Side-chain swaps in a nanobody against an anti-sigma factor antagonist

The target was an anti-sigma factor antagonist from Negativicutes: MHYGDKKEKNGSALTLTLIGKLSVLEAKELSKVVDEELSDVNDLTLDLKELTYVSSAGLRVLLTAQNIMDDAGGTMKLLNVSPFIMDVLKLTGFNKFMNIEN

The starting nanobody, numbered sequentially along its chain, was: EVQLVESGGGLVQPGGSLRLSCAASGFNAVLLRMYWVRQAPGKGLEWVSEINMRGGSTKYADSVEGRFTISRDNAKNTLYLQMNSLRPEDTAVYYCAKIERIPKLGIYFIDSRGQGTLVTVSS

A model of the two together, with the target as the first chain:
Amino acid sequence: MHYGDKKEKNGSALTLTLIGKLSVLEAKELSKVVDEELSDVNDLTLDLKELTYVSSAGLRVLLTAQNIMDDAGGTMKLLNVSPFIMDVLKLTGFNKFMNIEN
Amino acid sequence: EVQLVESGGGLVQPGGSLRLSCAASGFNAVLLRMYWVRQAPGKGLEWVSEINMRGGSTKYADSVEGRFTISRDNAKNTLYLQMNSLRPEDTAVYYCAKIERIPKLGIYFIDSRGQGTLVTVSS
């Protein structure tokens, strides 16, 4: 876990709170969490309230997580997406397939 | 680092059988849908089979259904393709693949594949 990030698991629901930047190094750490923690998860929530930046590497991990959740028959959603991060999601087309709840 | 290593190919007579293996490392393949694709000489890639590694559901191309069986060993992070009743048109390099999808847009791209294993079906 990157310093400042949080993981809250309740049964088959997992919430990851991402804080700061999701750059190359943070994306690698998130990818490890995704690999290690999603096998029994049906409802994945990413709380982006404190997220200030996302790299292309970070976006790729979000795509992989979405594919994992779709294959599980579960759900994934993004919460509290800032205007800046929302602009990145729109420019990349991620807003078209991700479930965003602000 | 993601690696996929295919094995089990060889020369076999028509009507024969082979079992291909794909060893996956650097990612947890059990969370994903995995694929066998093939490339015959002078042709493009052809989708052969897929398995949801988590749920175990399978699909096959019409040309191989009833003859090929995709399976998994999640403890070994390994994918298999049992090929029976082989025909000369099954001659190809076979690859296992991790394919990413853009949901709702029907767009697929190969994220990773191995070097392939050659299957030759010939008298």

Nothing was measured experimentally; all structures and binding effects were computational predictions.

With P103L engineered into CDR3, the binder was predicted to be a far looser partner. P103 had rested against target F97, and the mutant could not be placed reliably on the target. Proline restricts the backbone, so its removal may have unsettled the loop.

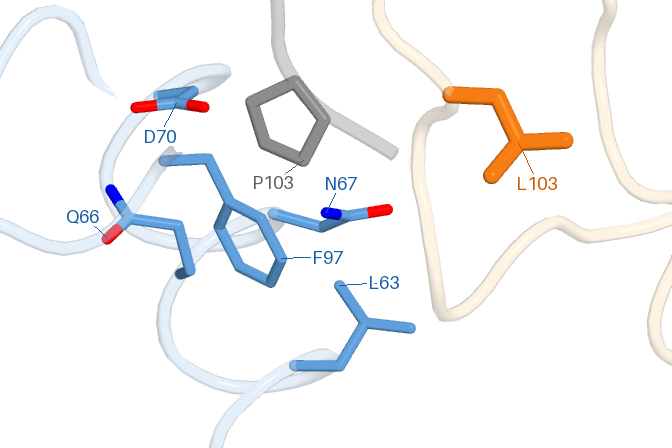
P103L overlaid on the parent pose near target N67 and F97, with the old side chain gray, the new one orange and target residues blue. Dashes in these pictures mark polar contacts in a single prediction; some don't hold up in repeat predictions, and the text doesn't count them.

The E100R mutant was expected to bind far less tightly than the parent sequence. In CDR3, E100 had only grazed target R60, L63, T64 and N67. No dependable complex emerged, but a long, positive side chain may have been ill suited to the neighborhood of target R60.

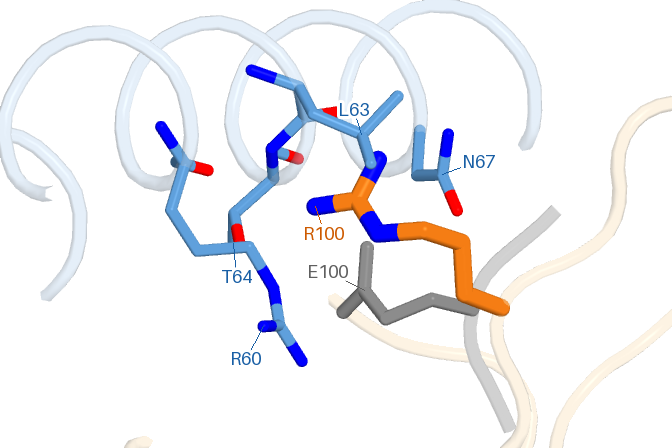
E100R overlaid on the parent pose beside target R60, L63, T64 and N67.

As for R101Y/D111Y in CDR3, predicted binding was far looser. Binder R101 had hydrogen-bonded to target N67 and formed a salt bridge with target D71, while binder D111 had paired with target R60. Neutral tyrosines could preserve neither charge pair, a plausible reason why no clear binding mode was found.

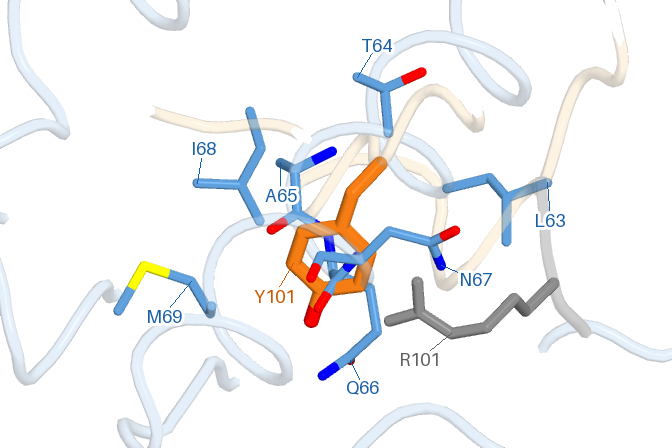
R101Y overlaid on the parent pose near target T64, N67 and I68.

Judged by the predictions, F27N/P103F was a large loss for binding. F27 in CDR1 had scarcely reached target D35 and may instead have supported its own loop, while the second swap removed the proline lying on target F97. The mutant's placement was uncertain, and the two effects could not be separated.

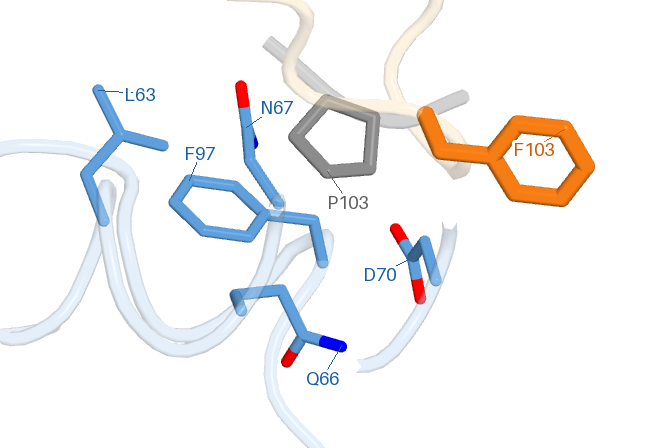
P103F overlaid on the parent pose near target Q66, N67 and F97.

Computation placed K104F/D111W far below the parent sequence, with no reliable arrangement on the target. K104 in CDR3 had only brushed target K96 and F97. The loss of the salt bridge from binder D111 to target R60 was the more obvious cost, although either bulky ring could have interfered.

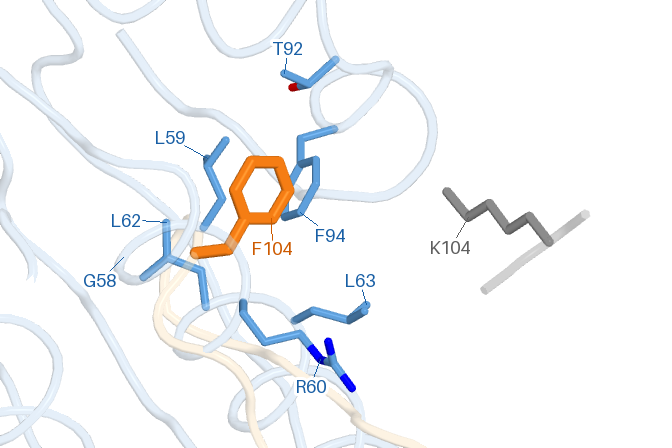
K104F overlaid on the parent pose near target L63, T92 and F94.

Carrying R101Y/P103K, the binder was predicted to bind far worse and had no well-defined position. The swaps removed both the arginine that held target N67 and D71 and the proline against target F97. Tyrosine could not replace the salt bridge, and lysine was probably a poor substitute for a rigid, nonpolar ring.

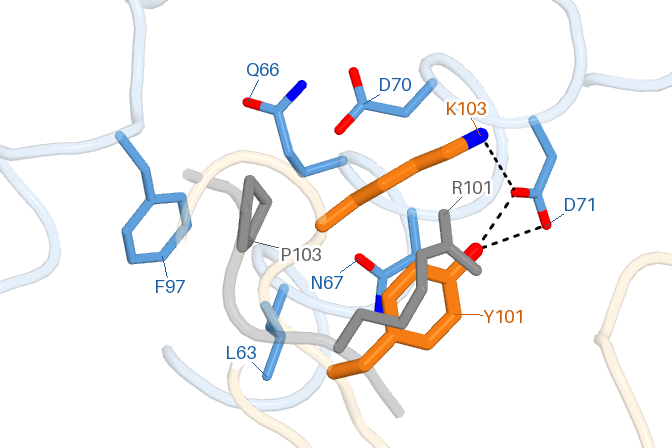
R101Y/P103K with target N67, D70, D71 and F97.

Once L31I/R54H was introduced, the binder became a looser predicted partner. L31 in CDR1 had nestled among target D35, L38, S39 and I68, and R54 in CDR2 had hydrogen-bonded to the target backbone at L38, S39 and V41. Isoleucine branches earlier and histidine has less reach, so either could have spoiled the fit, but no trustworthy complex was available to show this.

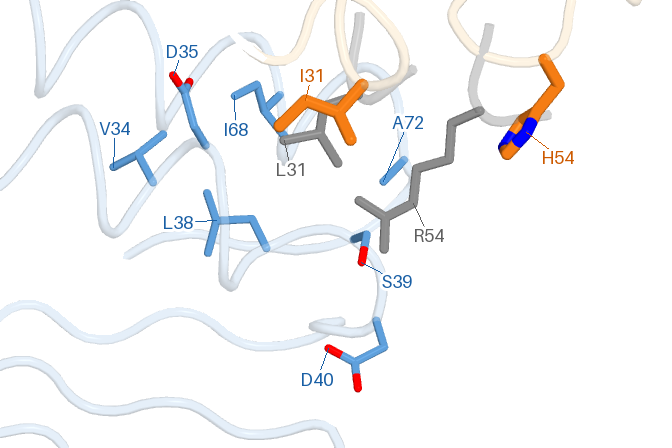
L31I/R54H with target D35, L38, S39, I68 and A72.

The L31F/D111W mutant was expected to bind far less tightly. It put a larger ring where leucine had fitted against target L38 and I68, and removed the acid facing target R60. Crowding and lost charge pairing may both have contributed, though the binding geometry was unresolved.

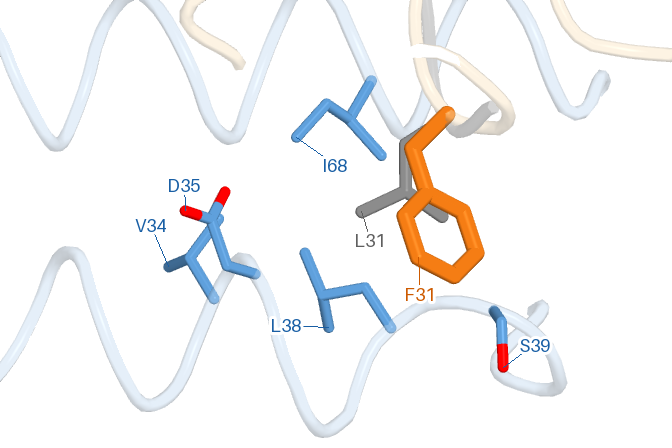
L31F overlaid on the parent pose among target D35, L38, S39 and I68.

In the case of E100L/K104A, predicted binding was tighter. Where glutamate had made only glancing contact, L100 packed against target L63 and T64, while A104 just brushed target F97. Binder I102 also gained contact with target F94, although binder R54 lost its bond to target V41 and binder F109 its packing against target R60. Leucine probably suited this largely nonpolar patch of helix better than a carboxylate, but neither swap was tested alone. Both were carried forward in the new parent sequence.

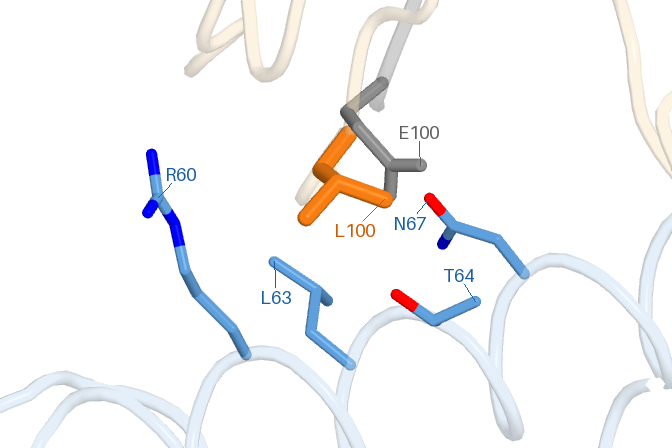
E100L beside target R60, L63, T64 and N67.

On the computed evidence, R54T/R101L was a large loss for binding, and the mutant had no convincing placement. Threonine was probably too short to reach the backbone of target L38 and S39 as R54 had, and leucine could not reproduce the salt bridge from R101 to target D71.

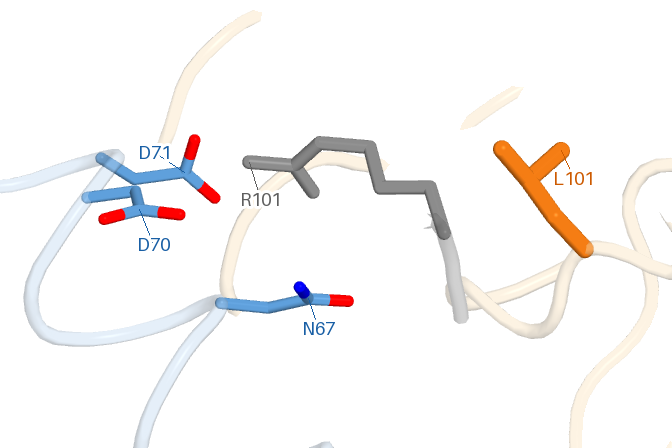
R101L overlaid on the parent pose near target N67, D70 and D71.

The predictions put L100Q/A104K far below the parent sequence. Q100 still packed against target L63 and formed hydrogen bonds to target T64 and the backbone of target R60, while the restored K104 found no lasting contact. Binder N28 lost its hold on target D35, and binder R54 exchanged a backbone bond at target S39 for one at V41. The new bonds may not have repaid the cost of taking a polar amide out of water, although the lysine could also have mattered.

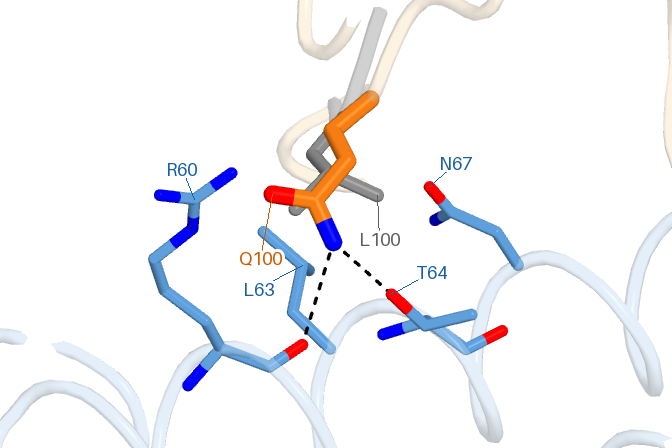
L100Q beside target R60, L63, T64 and N67.

Bearing L31F/I102L, the binder was modelled as binding worse. L102 in CDR3 kept the isoleucine's contacts with target L63, F94 and F97. F31, however, retained only target D35, giving up L38, S39 and I68, and binder N28 lost its contacts with target D35. This suggested that the aromatic ring fitted poorly at the CDR1 site.

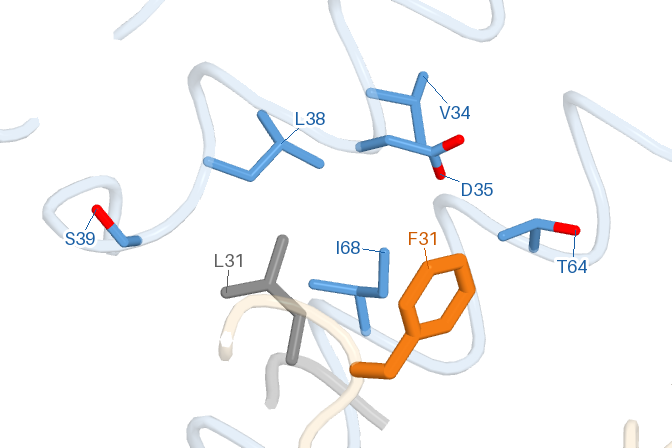
L31F near target D35, L38, S39 and I68.

With L100I/D111N built in, the binder was a far looser predicted partner and could not be positioned with confidence. Isoleucine kept the nonpolar character facing target L63 and T64 but changed its shape; asparagine kept the size facing target R60 but removed the charge. Shape, charge or both apparently mattered.

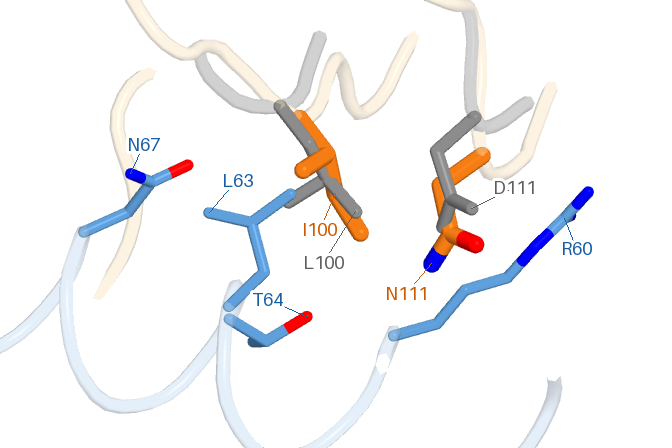
L100I/D111N with target R60, L63, T64 and N67.

The P103L mutant, now made in the parent sequence containing L100 and A104, was expected to bind less tightly. Neither proline nor leucine held a steady target contact in this comparison. Binder R101 gained a hydrogen bond to target N67, but binder I102 lost target F94, consistent with proline acting through the shape of the loop.

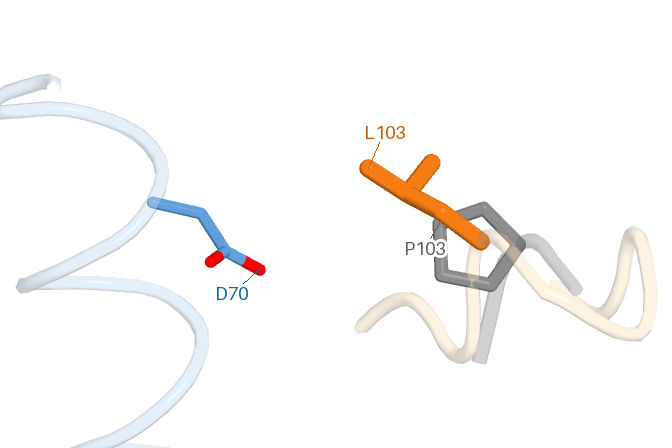
P103L near target D70.

For N28R in CDR1, modelled binding was looser. Asparagine had hydrogen-bonded to the backbone of target D35. Arginine still packed against that residue and bonded to it through its own backbone, but formed no salt bridge, and binder R33 lost its packing against target D71. The added charge seemingly brought little in return for a longer, more flexible side chain.

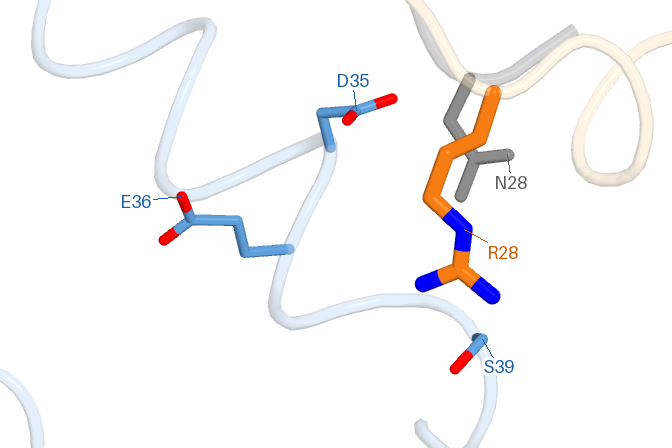
N28R near target D35, E36 and S39.

By prediction, L32Y in CDR1 was a gain for binding. Leucine had packed only against target I68, whereas tyrosine spanned T64 and I68, one helical turn apart. Binder R101 gained a hydrogen bond to target N67, binder N28 traded its earlier contacts with target D35 for a bond from its own backbone, and binder R33 stopped packing against target D71. Broader coverage of the helix by the ring was the likely benefit, and Y32 joined the parent sequence.

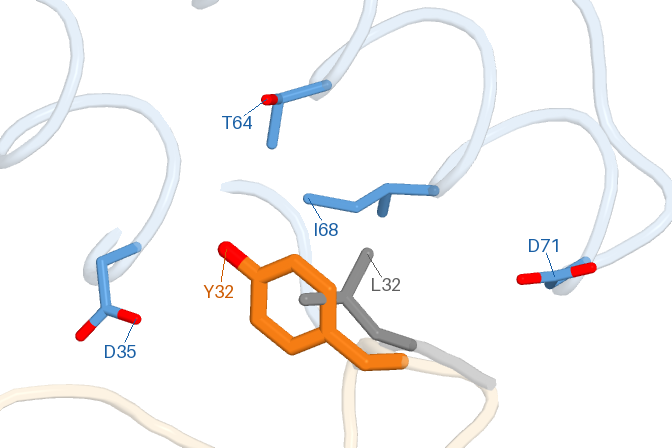
L32Y with target D35, T64, I68 and D71.

Computation placed T58S about level with the parent sequence, which was retained. Neither threonine nor serine at this CDR2 position engaged the target steadily, and the loss of contact between binder I102 and target F94 had no evident cost.

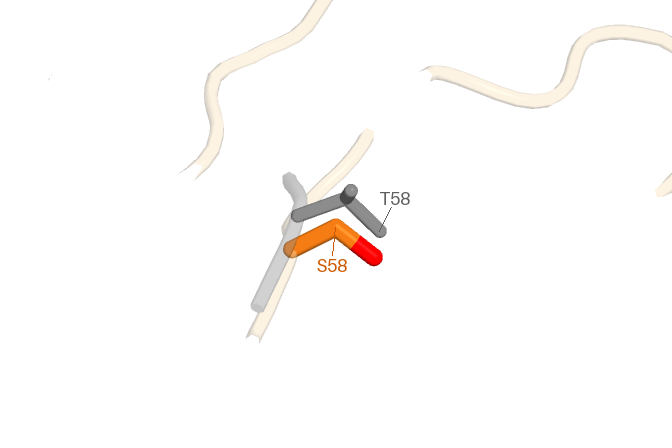
T58S, with no target residue near enough to draw.

Carrying T58S/I110F, the binder was predicted to bind much like the parent sequence. S58 again made no lasting contact, and F110 in CDR3 merely grazed target R60, where isoleucine had made no steady contact. Binder P103 lost its packing against target F97. Both swapped positions appeared peripheral, and neither swap was kept.

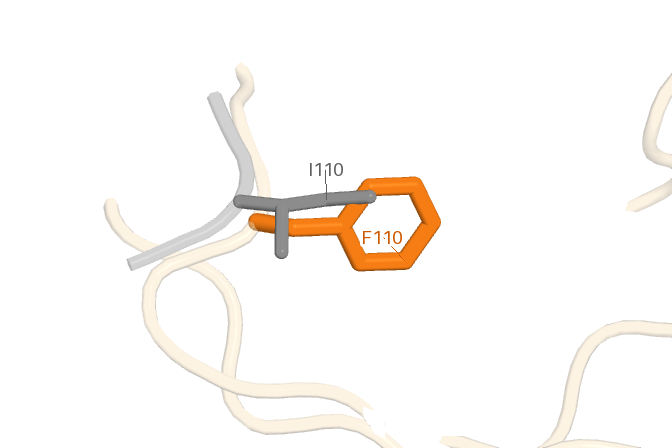
I110F, with no target residue close enough to appear.

With I99F engineered into CDR3, the binder was an essentially unchanged partner in the predictions, and the swap was not adopted. Both side chains only skimmed target N67. Binder N52 and R54 gained contacts with target D71 and V41, respectively, perhaps offsetting a lost hydrogen bond from binder R101 to target N67 and lost packing of binder I102 against target F94.

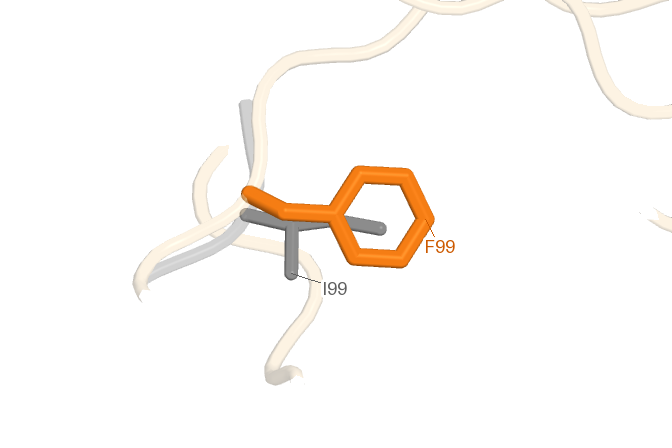
I99F, with no target residue within drawing distance.

The best design overall carried L32Y/E100L/K104A and was predicted to bind far better than the starting nanobody, with moderate confidence in its modelled interface. Its sequence was: EVQLVESGGGLVQPGGSLRLSCAASGFNAVLYRMYWVRQAPGKGLEWVSEINMRGGSTKYADSVEGRFTISRDNAKNTLYLQMNSLRPEDTAVYYCAKILRIPALGIYFIDSRGQGTLVTVSS

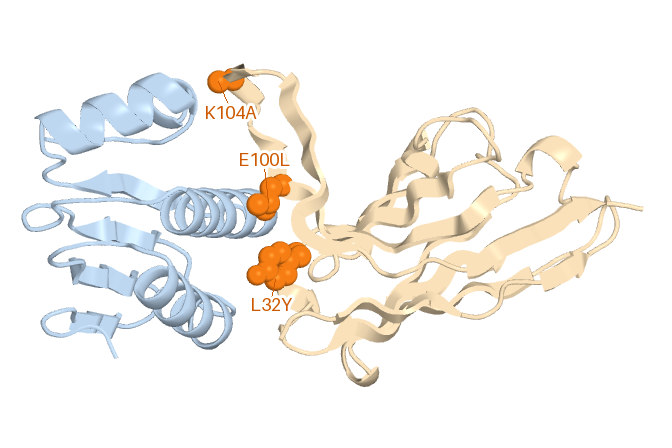
The whole final complex, with the target pale blue, the binder pale orange and the side chains of L32Y/E100L/K104A as orange spheres.

Taken together, the predictions favored a binder that covered the target's helical face at L63, T64 and I68 with well-fitting hydrophobic or aromatic side chains: leucine at binder position 31, tyrosine at 32 and leucine at 100. Binder I102, P103 and a small A104 extended that surface to target F94, K96 and F97. Only the benefit of Y32 was isolated; L100 and A104 were favored as a pair. Around this core, the preferred design kept salt bridges from binder R33 and R101 to target D71 and from binder D111 to target R60, along with hydrogen bonds from binder N28, N52 and R101 to target D35, D71 and N67, respectively.

The predictions disfavored arginine at binder position 28 or 100 and the replacement of P103. Every mutant that altered binder L31, R54, R101 or D111 also fared worse, although always with a second swap present, while swaps at 58, 99 and 110 made little difference. What they favored, in short, was closer packing on the target helix with the CDR3 proline and the surrounding charge pairs left intact.